# Substitutions in a nanobody modelled against a heme biosynthesis enzyme

The target was an enzyme of heme biosynthesis from Cytophagales, possibly a single domain of it.

Target sequence: MNSDRIKLLEQYITDDPDDPFNHYALGLELSKTDKPKAKKIFDDLISKKPEYVPTYYQAALVCLELSLTEQAVVIINQGIIKAKEQTNLKAANELRSLLDELE

Starting nanobody (both chains numbered sequentially): QVQLVESGGGLVQAGGSLRLSCAASGRTSSIAIMGWFRQAPGKERESVAAIRWSSGSTHYADSVKGRFTISRDNSKNTVYLQMNSLKPEDTAVYYCAALTLDSSAPGQVEMYWGQGTQVTVSS

Predicted starting complex, target first:
Amino acid sequence: MNSDRIKLLEQYITDDPDDPFNHYALGLELSKTDKPKAKKIFDDLISKKPEYVPTYYQAALVCLELSLTEQAVVIINQGIIKAKEQTNLKAANELRSLLDELE
Amino acid sequence: QVQLVESGGGLVQAGGSLRLSCAASGRTSSIAIMGWFRQAPGKERESVAAIRWSSGSTHYADSVKGRFTISRDNSKNTVYLQMNSLKPEDTAVYYCAALTLDSSAPGQVEMYWGQGTQVTVSS
């Protein structure tokens, strides 16, 4: 576990709670060791910052690792819509590829 | 992919000042946050100050608030730490750090470190 990274992100979240990067980075680090907590962080990000496209791919992966396949499909489809709205074709394609693997 | 080089450390009397610099090179466009950590002998490394690269928003550890100031020069990819009213307990190796967002799929967050610069505050 990279405690320096977590300490920095937690301190920064206290000072700038509206920056989605800090929450995303913390969720990504926690997804390695505490998937339920990572899921909560990503769910909050989708609710409060739906335009932050990086969240959707990682949130879907955490859901799949928790055997929550239907939630993952919903999240992926939400992410594709947001990525296309921003002309972020790379993110849209990555999300579609993940969706295709779920049939 | 990001290299960090610190400078400005040294020996100073209590009450004095030092200014640390950290220059970043390499894939600097991926930098999201830059900042400073420190580690005293026998202690865990701790966060000191950080700056959000895009907005300039800053954060400080409680132990340095009001005495230390972090700033940046985006044209040189450099952050500075102005350390005033130094105390013996500020003695440590100071490390520059950068947190990056790699936008490849999936977006990965990485942390890079400098080699460290010694700050010694004598009474």
């Amino acid at each position: 576990m990279n405690s320096d990274r977590i300490k920095l992100l937690e301190q920064y979240i206290t000072d700038d709670p509206d920056d989605p990067f800090n929450h995303y980075a913390l969720g990504l680090e926690l997804s390695k060791t505490d998937k339920p907590k990572a899921k909560k962080i990503f769910d909050d990000l989708i609710s409060k910052k739906p335009e932050y496209v990086p969240t959707y791919y990682q949130a879907a992966l955490v859901c799949l690792e928790l055997s929550l396949t239907e939630q993952a499909v919903v999240i992926i489809n939400q992410g594709i819509i947001k990525a296309k709205e921003q002309t972020n074709l790379k993110a849209a394609n990555e999300l579609r590829s993940l969706l295709d693997e779920l049939e | 992919q990001v290299q960090l080089v610190e400078s400005g450390g040294g020996l100073v009397q209590a009450g004095g000042s030092l200014r640390l610099s950290c220059a970043a090179s390499g894939r600097t466009s991926s930098i999201a946050i830059m900042g400073w950590f420190r580690q005293a002998p026998g202690k865990e490394r701790e966060s000191v100050a950080a700056i959000r690269w895009s907005s300039g928003s800053t954060h400080y550890a409680d132990s340095v608030k009001g005495r230390f100031t972090i700033s940046r020069d985006n044209s040189k990819n450099t952050v500075y730490l102005q350390m005033n009213s130094l105390k013996p307990e500020d003695t440590a190796v100071y490390y520059c750090a950068a947190l990056t967002l790699d936008s490849s799929a999936p977006g990965q967050v990485e942390m890079y470190w400098g080699q460290g610069t010694q700050v010694t505050v004598s009474s």

Every structure and binding outcome below was computed rather than measured.

## L101I

The modelled interface of L101I was likely worse than that of the template, initially the starting nanobody. In CDR3, L101 had rested against target F21. The isomeric isoleucine gave no reliable pose, leaving the cause unresolved.

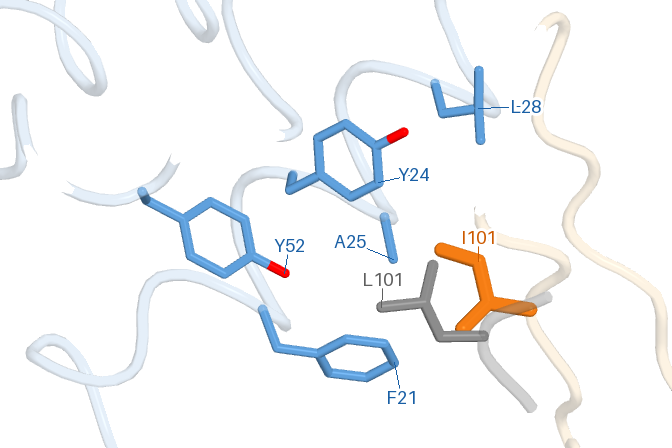
L101I near target F21 and Y24, with the old side chain gray, the new one orange and target residues blue. In every panel, a dashed line is a polar contact in that particular model; the text goes by what most predictions agree on, which may be fewer bonds.

## S57R

The S57R mutant was predicted to bind more tightly and became the template. This CDR2 position kept its backbone hydrogen bond to target Y12, while arginine reached target D16 and formed a salt bridge, plausibly the source of the gain. Binder L101 also acquired contact with target Y24.

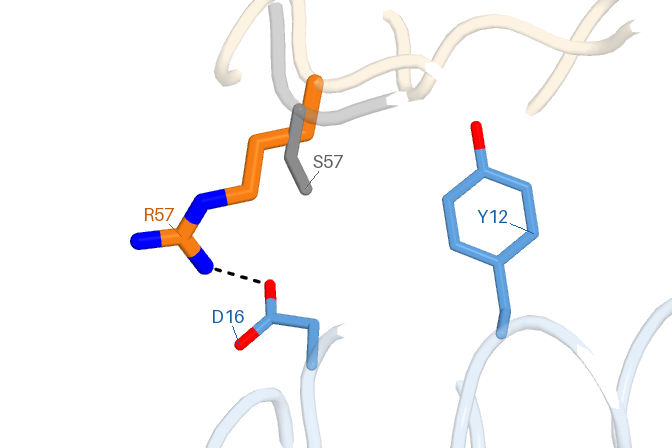
S57R with target Y12 and D16.

## S104R in the S57R background

Modelled with the target, S104R seemed a weaker binder than the template. The CDR3 serine had only grazed target K90 and E94, and the arginine mutant could not be placed with confidence.

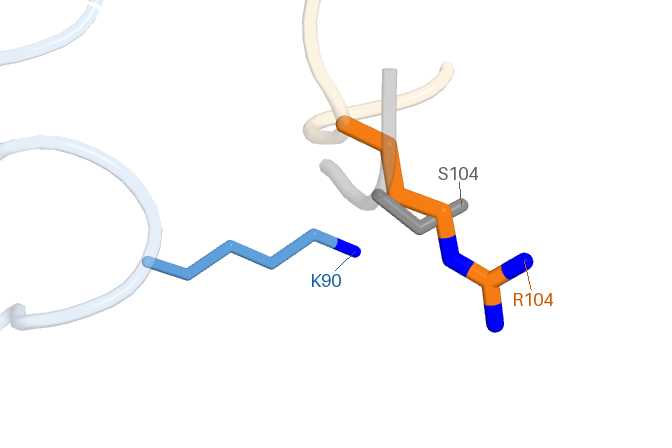
S104R beside target K90.

## R57Y+G107L+V109A+M111Y

R57Y+G107L+V109A+M111Y was expected to bind less avidly than the template. It removed the arginine paired with target D16 and altered CDR3 residues that met target R5, Y24, A25 and L28. No dependable pose emerged, and no single substitution could be blamed.

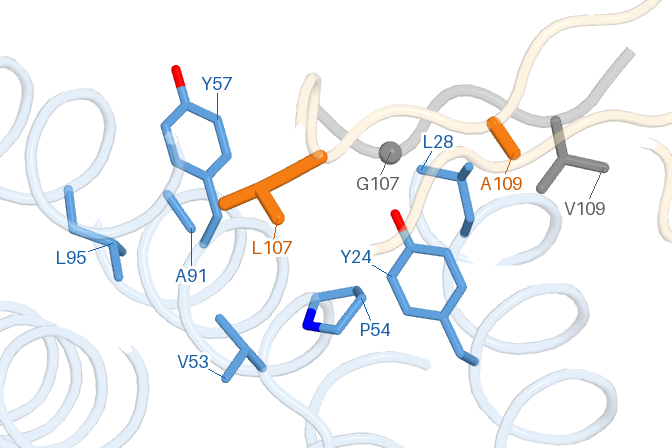
G107L and V109A near target Y24, L28 and Y57.

## I51V

Computationally, I51V bound comparably to the template, which was retained. Both residues at this CDR2 position hydrogen-bonded to target Y12 through the backbone, which probably made the shorter side chain immaterial.

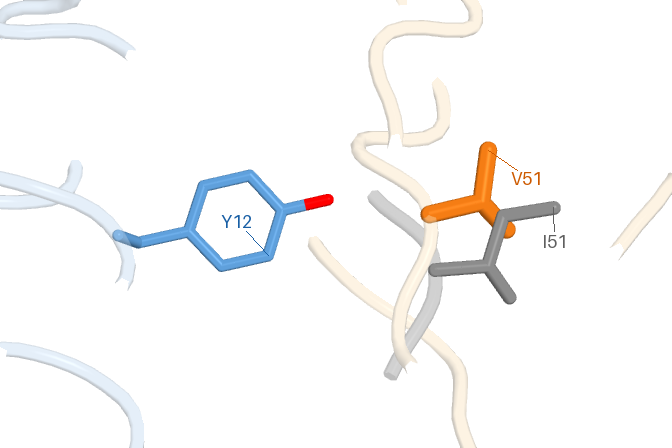
I51V with target Y12.

## G107E

The predicted interface of G107E was likely poorer than the template's. In CDR3, the backbone of G107 had bonded to target Y24. Glutamate hydrogen-bonded to target Y24 and Q58 and touched L28, but binder V109 lost its backbone bond to target R5. Accommodating a side chain may have displaced the loop.

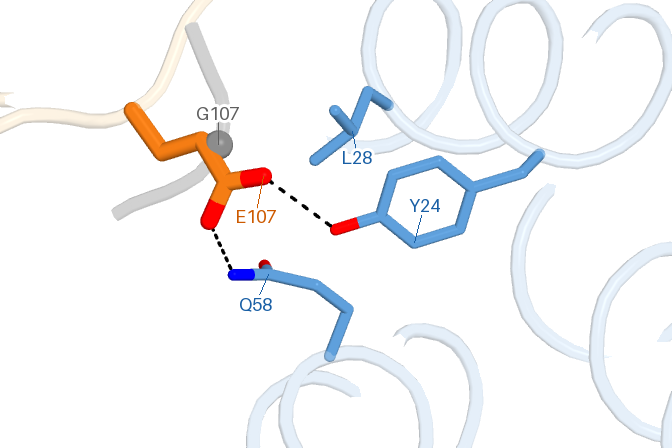
G107E with target Y24, L28 and Q58, the old binder superposed on the new pose.

## L99N

The L99N mutant was predicted to bind far more tightly and became the template. CDR3 residue 99 exchanged packing against target R5, L9 and F21 for a hydrogen bond to R5. The framework contacts also shifted: binder S47 met target L8 and binder Y60 bonded to target Q11, while binder F37 and R45 released target D4. The gain may therefore have reflected a resettled interface as much as the new polar contact.

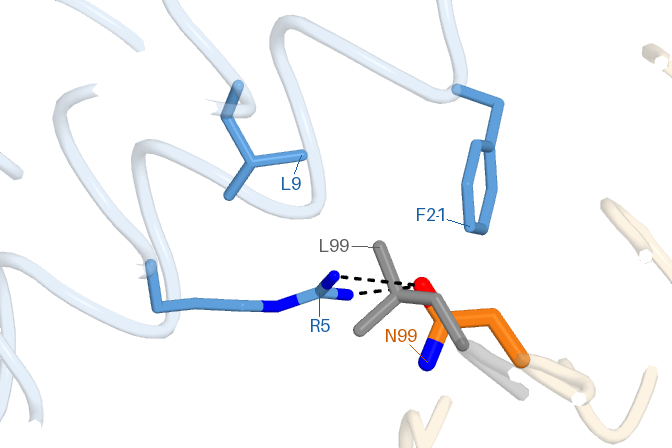
L99N with target R5, L9 and F21.

## R57N+N99Y+L101W+S104Y

In the modelled complex, R57N+N99Y+L101W+S104Y appeared a much weaker binder. It replaced the residues contacting target D16, R5 and F21 and put three large aromatics into CDR3. Crowding was conceivable, but without a trustworthy pose the cause stayed uncertain.

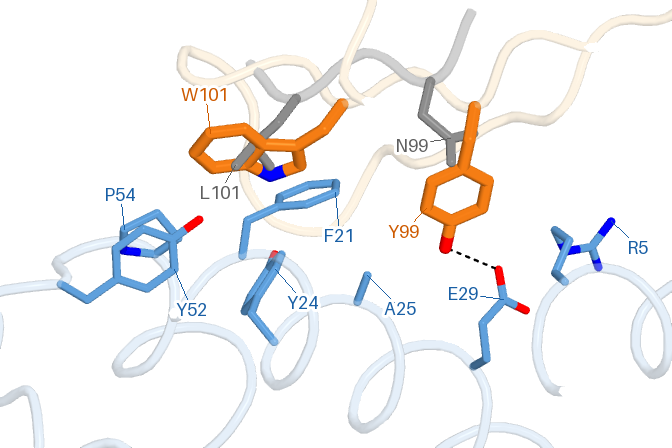
N99Y and L101W near target R5, F21 and Y24.

## S104R in the S57R+L99N background

S104R was expected to bind less avidly than this template too. Here arginine lay against target K90, which serine had scarcely reached, suggesting an unfavorable meeting of positive charges.

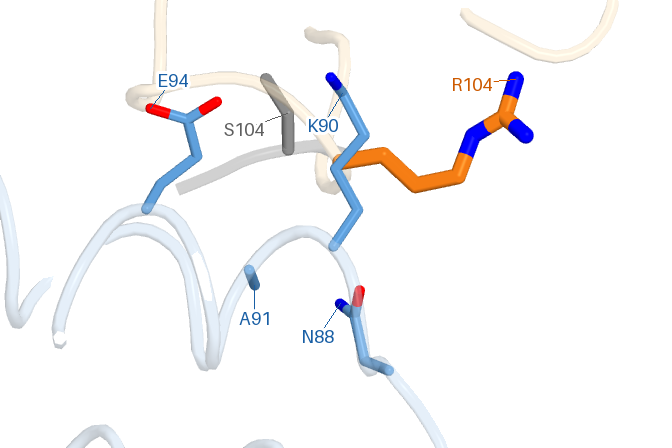
S104R with target N88, K90, A91 and E94.

## P106G

In the calculations, P106G bound much like the template and was not adopted. This CDR3 position kept its backbone bond to target Q58 and added one to Y24, but stopped packing on E94. Binder Y60 also lost its bond to target Q11, so gains and losses may have cancelled.

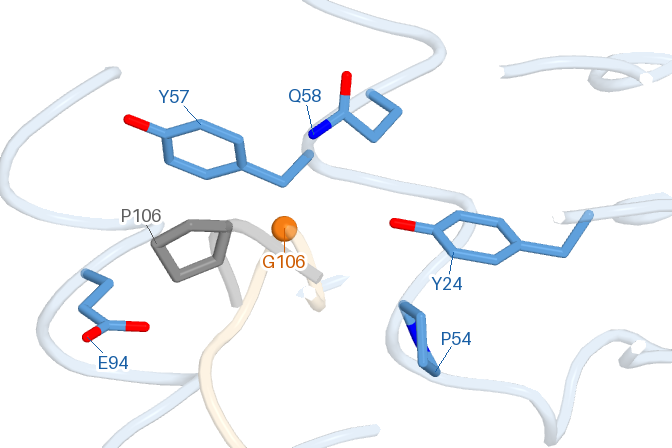
P106G with target Y24, Q58 and E94.

## S103G

The modelled interface of S103G was likely equal to that of the unchanged template. The CDR3 serine had no persistent contact and glycine merely brushed target K90 and E94, so little seemed to depend on this side chain.

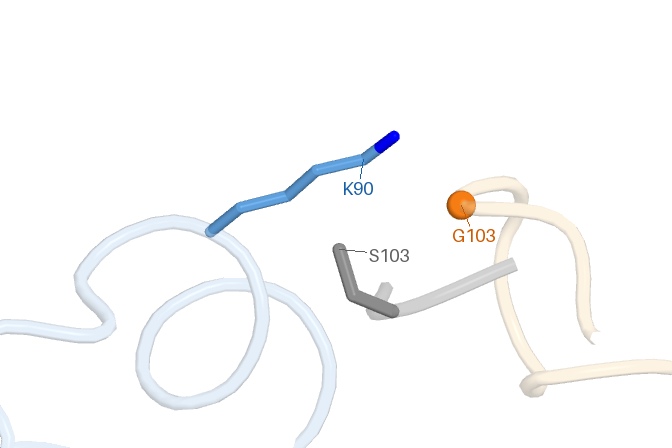
S103G near target K90, the old binder superposed on the new pose.

## L101T

The L101T mutant was predicted to bind more weakly than the template. Threonine still touched target F21, but being smaller and more polar than leucine, it probably covered the aromatic ring less well.

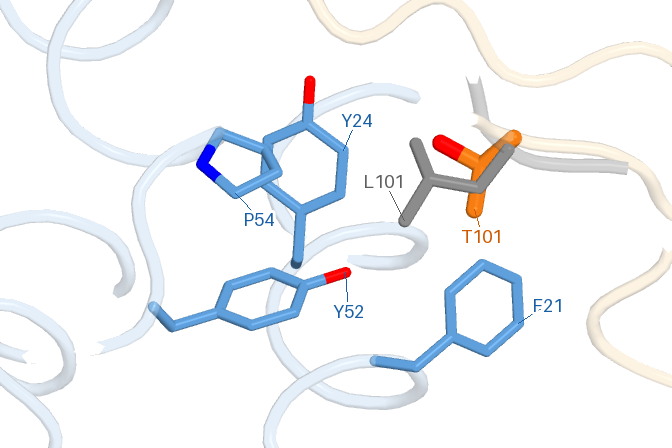
L101T with target F21, Y24, Y52 and P54.

## P106R

Modelled with the target, P106R seemed a stronger binder and became the template. Arginine gave up proline's packing on target E94, made backbone bonds to target Y24 and Q58, and both packed against and hydrogen-bonded to target Y57. Glycine had made the same backbone bonds without benefit, which pointed to the tyrosine contact as the likely advantage.

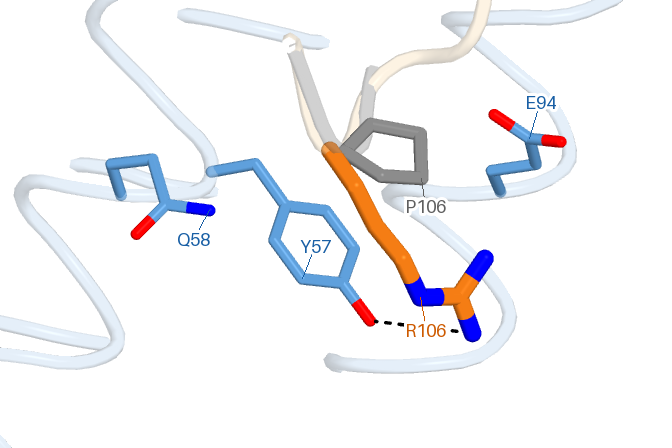
P106R with target Y57, Q58 and E94.

## M111E

M111E was expected to bind far less avidly than the template. The CDR3 methionine had hardly reached target R5, whereas glutamate formed a salt bridge with it. Despite some other new contacts, binder S47, R52 and R57 lost their packing on target L8, F21 and D16, respectively. The charge pair may have come at the expense of the wider fit.

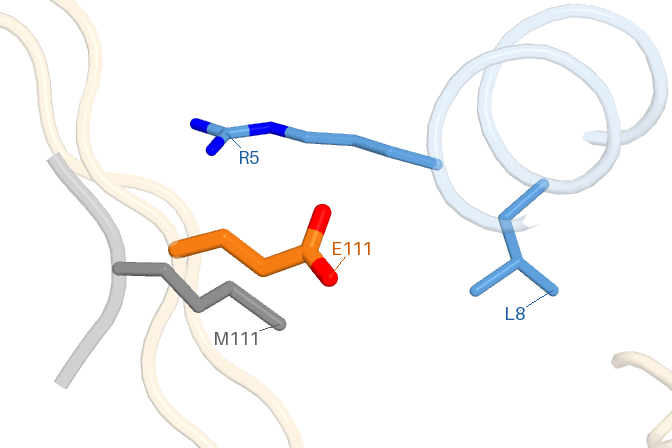
M111E with target R5 and L8.

## R52K

Computationally, R52K bound unfavorably compared with the template. Lysine preserved this CDR2 position's salt bridge to target D19 but lost its contact with F21, and binder S47 left target L8. Charge alone seemed insufficient, perhaps because arginine's flat guanidinium group better suited the aromatic ring.

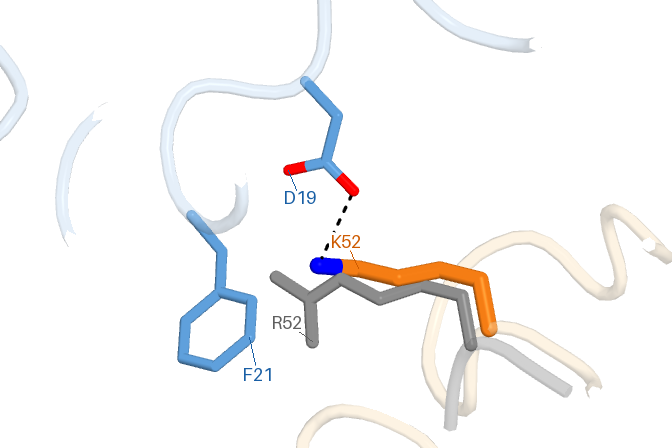
R52K with target D19 and F21.

## H59R

The predicted interface of H59R was likely far worse than the template's. In CDR2, histidine had packed on target Y12 and D15 and hydrogen-bonded to D15. Arginine kept only the D15 packing, with no salt bridge, and binder N99 lost its bond to target R5. The compact ring apparently fitted better than a long cation.

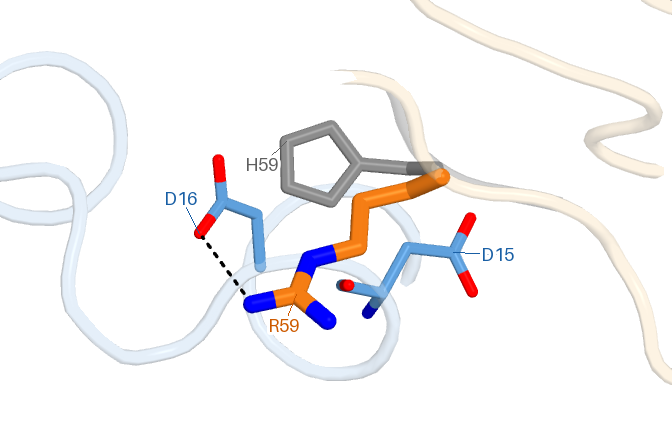
H59R with target D15 and D16, the old binder superposed on the new pose.

## R57Y+H59Y+A105V+R106Q

The R57Y+H59Y+A105V+R106Q mutant was predicted to bind more weakly than the template. Both new tyrosines lay against target D15 and D16, and valine extended the CDR3 packing to target V53 and P54. Glutamine held target Y57 but lacked arginine's backbone bonds to Y24 and Q58, and binder G107 also released target Y24. These losses may have outweighed the added contacts, though no substitution was isolated.

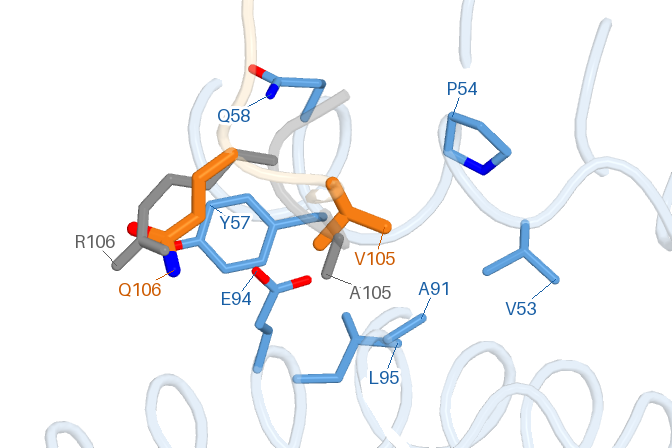
A105V and R106Q with target V53, P54, Y57, Q58 and E94.

## I33Y+N99L+L101I+E110D

In the modelled complex, I33Y+N99L+L101I+E110D appeared a stronger binder and was adopted. In CDR1, tyrosine kept the packing on target Y12 and F21 and added a hydrogen bond to N22. The restored L99 traded the bond to target R5 for contact with F21, while I101 reached target P54 as well as F21 and Y24. Neither residue at binder position 110 made a lasting contact.

No substitution could be credited individually. L101I alone had fared worse and L99N much better in earlier templates, so their effects probably depended on context.

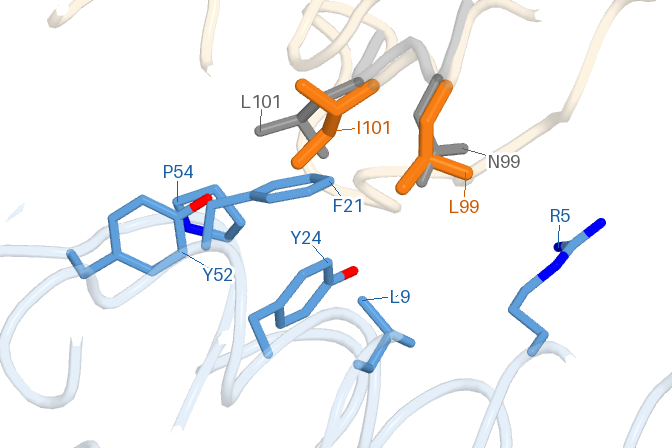
L101I and N99L with target R5, F21, Y24 and P54.

## The final design and the target's preferences

The best design overall carried I33Y+S57R+L101I+P106R+E110D. It had a confidently modelled interface and was predicted to bind far better than the starting nanobody.

Final sequence: QVQLVESGGGLVQAGGSLRLSCAASGRTSSIAYMGWFRQAPGKERESVAAIRWSSGRTHYADSVKGRFTISRDNSKNTVYLQMNSLKPEDTAVYYCAALTIDSSARGQVDMYWGQGTQVTVSS

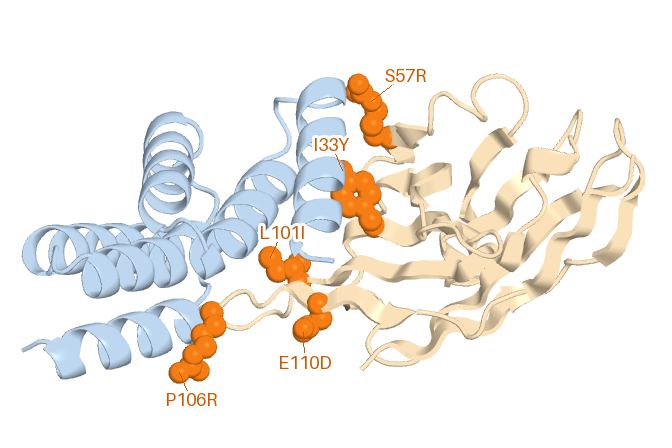
The final complex, with the target pale blue, the binder pale orange and side chains differing from the start as orange spheres.

The predictions favored nonpolar coverage of target Y12, F21 and Y24, supplied by binder A32, Y33, A50, L99, I101 and V109. At the acidic patch formed by target D15, D16 and D19, they favored arginine at binder positions 52 and 57 and histidine at 59, although R57 finally packed on D16 without its earlier salt bridge. In CDR3, they favored arginine at 106 against target Y57 and glycine at 107, with backbone bonds to target Y24 and Q58. Position 99 accepted asparagine or leucine depending on its background, while 51 and 103 tolerated smaller residues.

The predictions argued against lysine at binder position 52, arginine at 59 or 104, threonine at 101, and glutamate at 107 or 111. Added hydrogen bonds or salt bridges did not ensure a predicted gain when established contacts were lost elsewhere.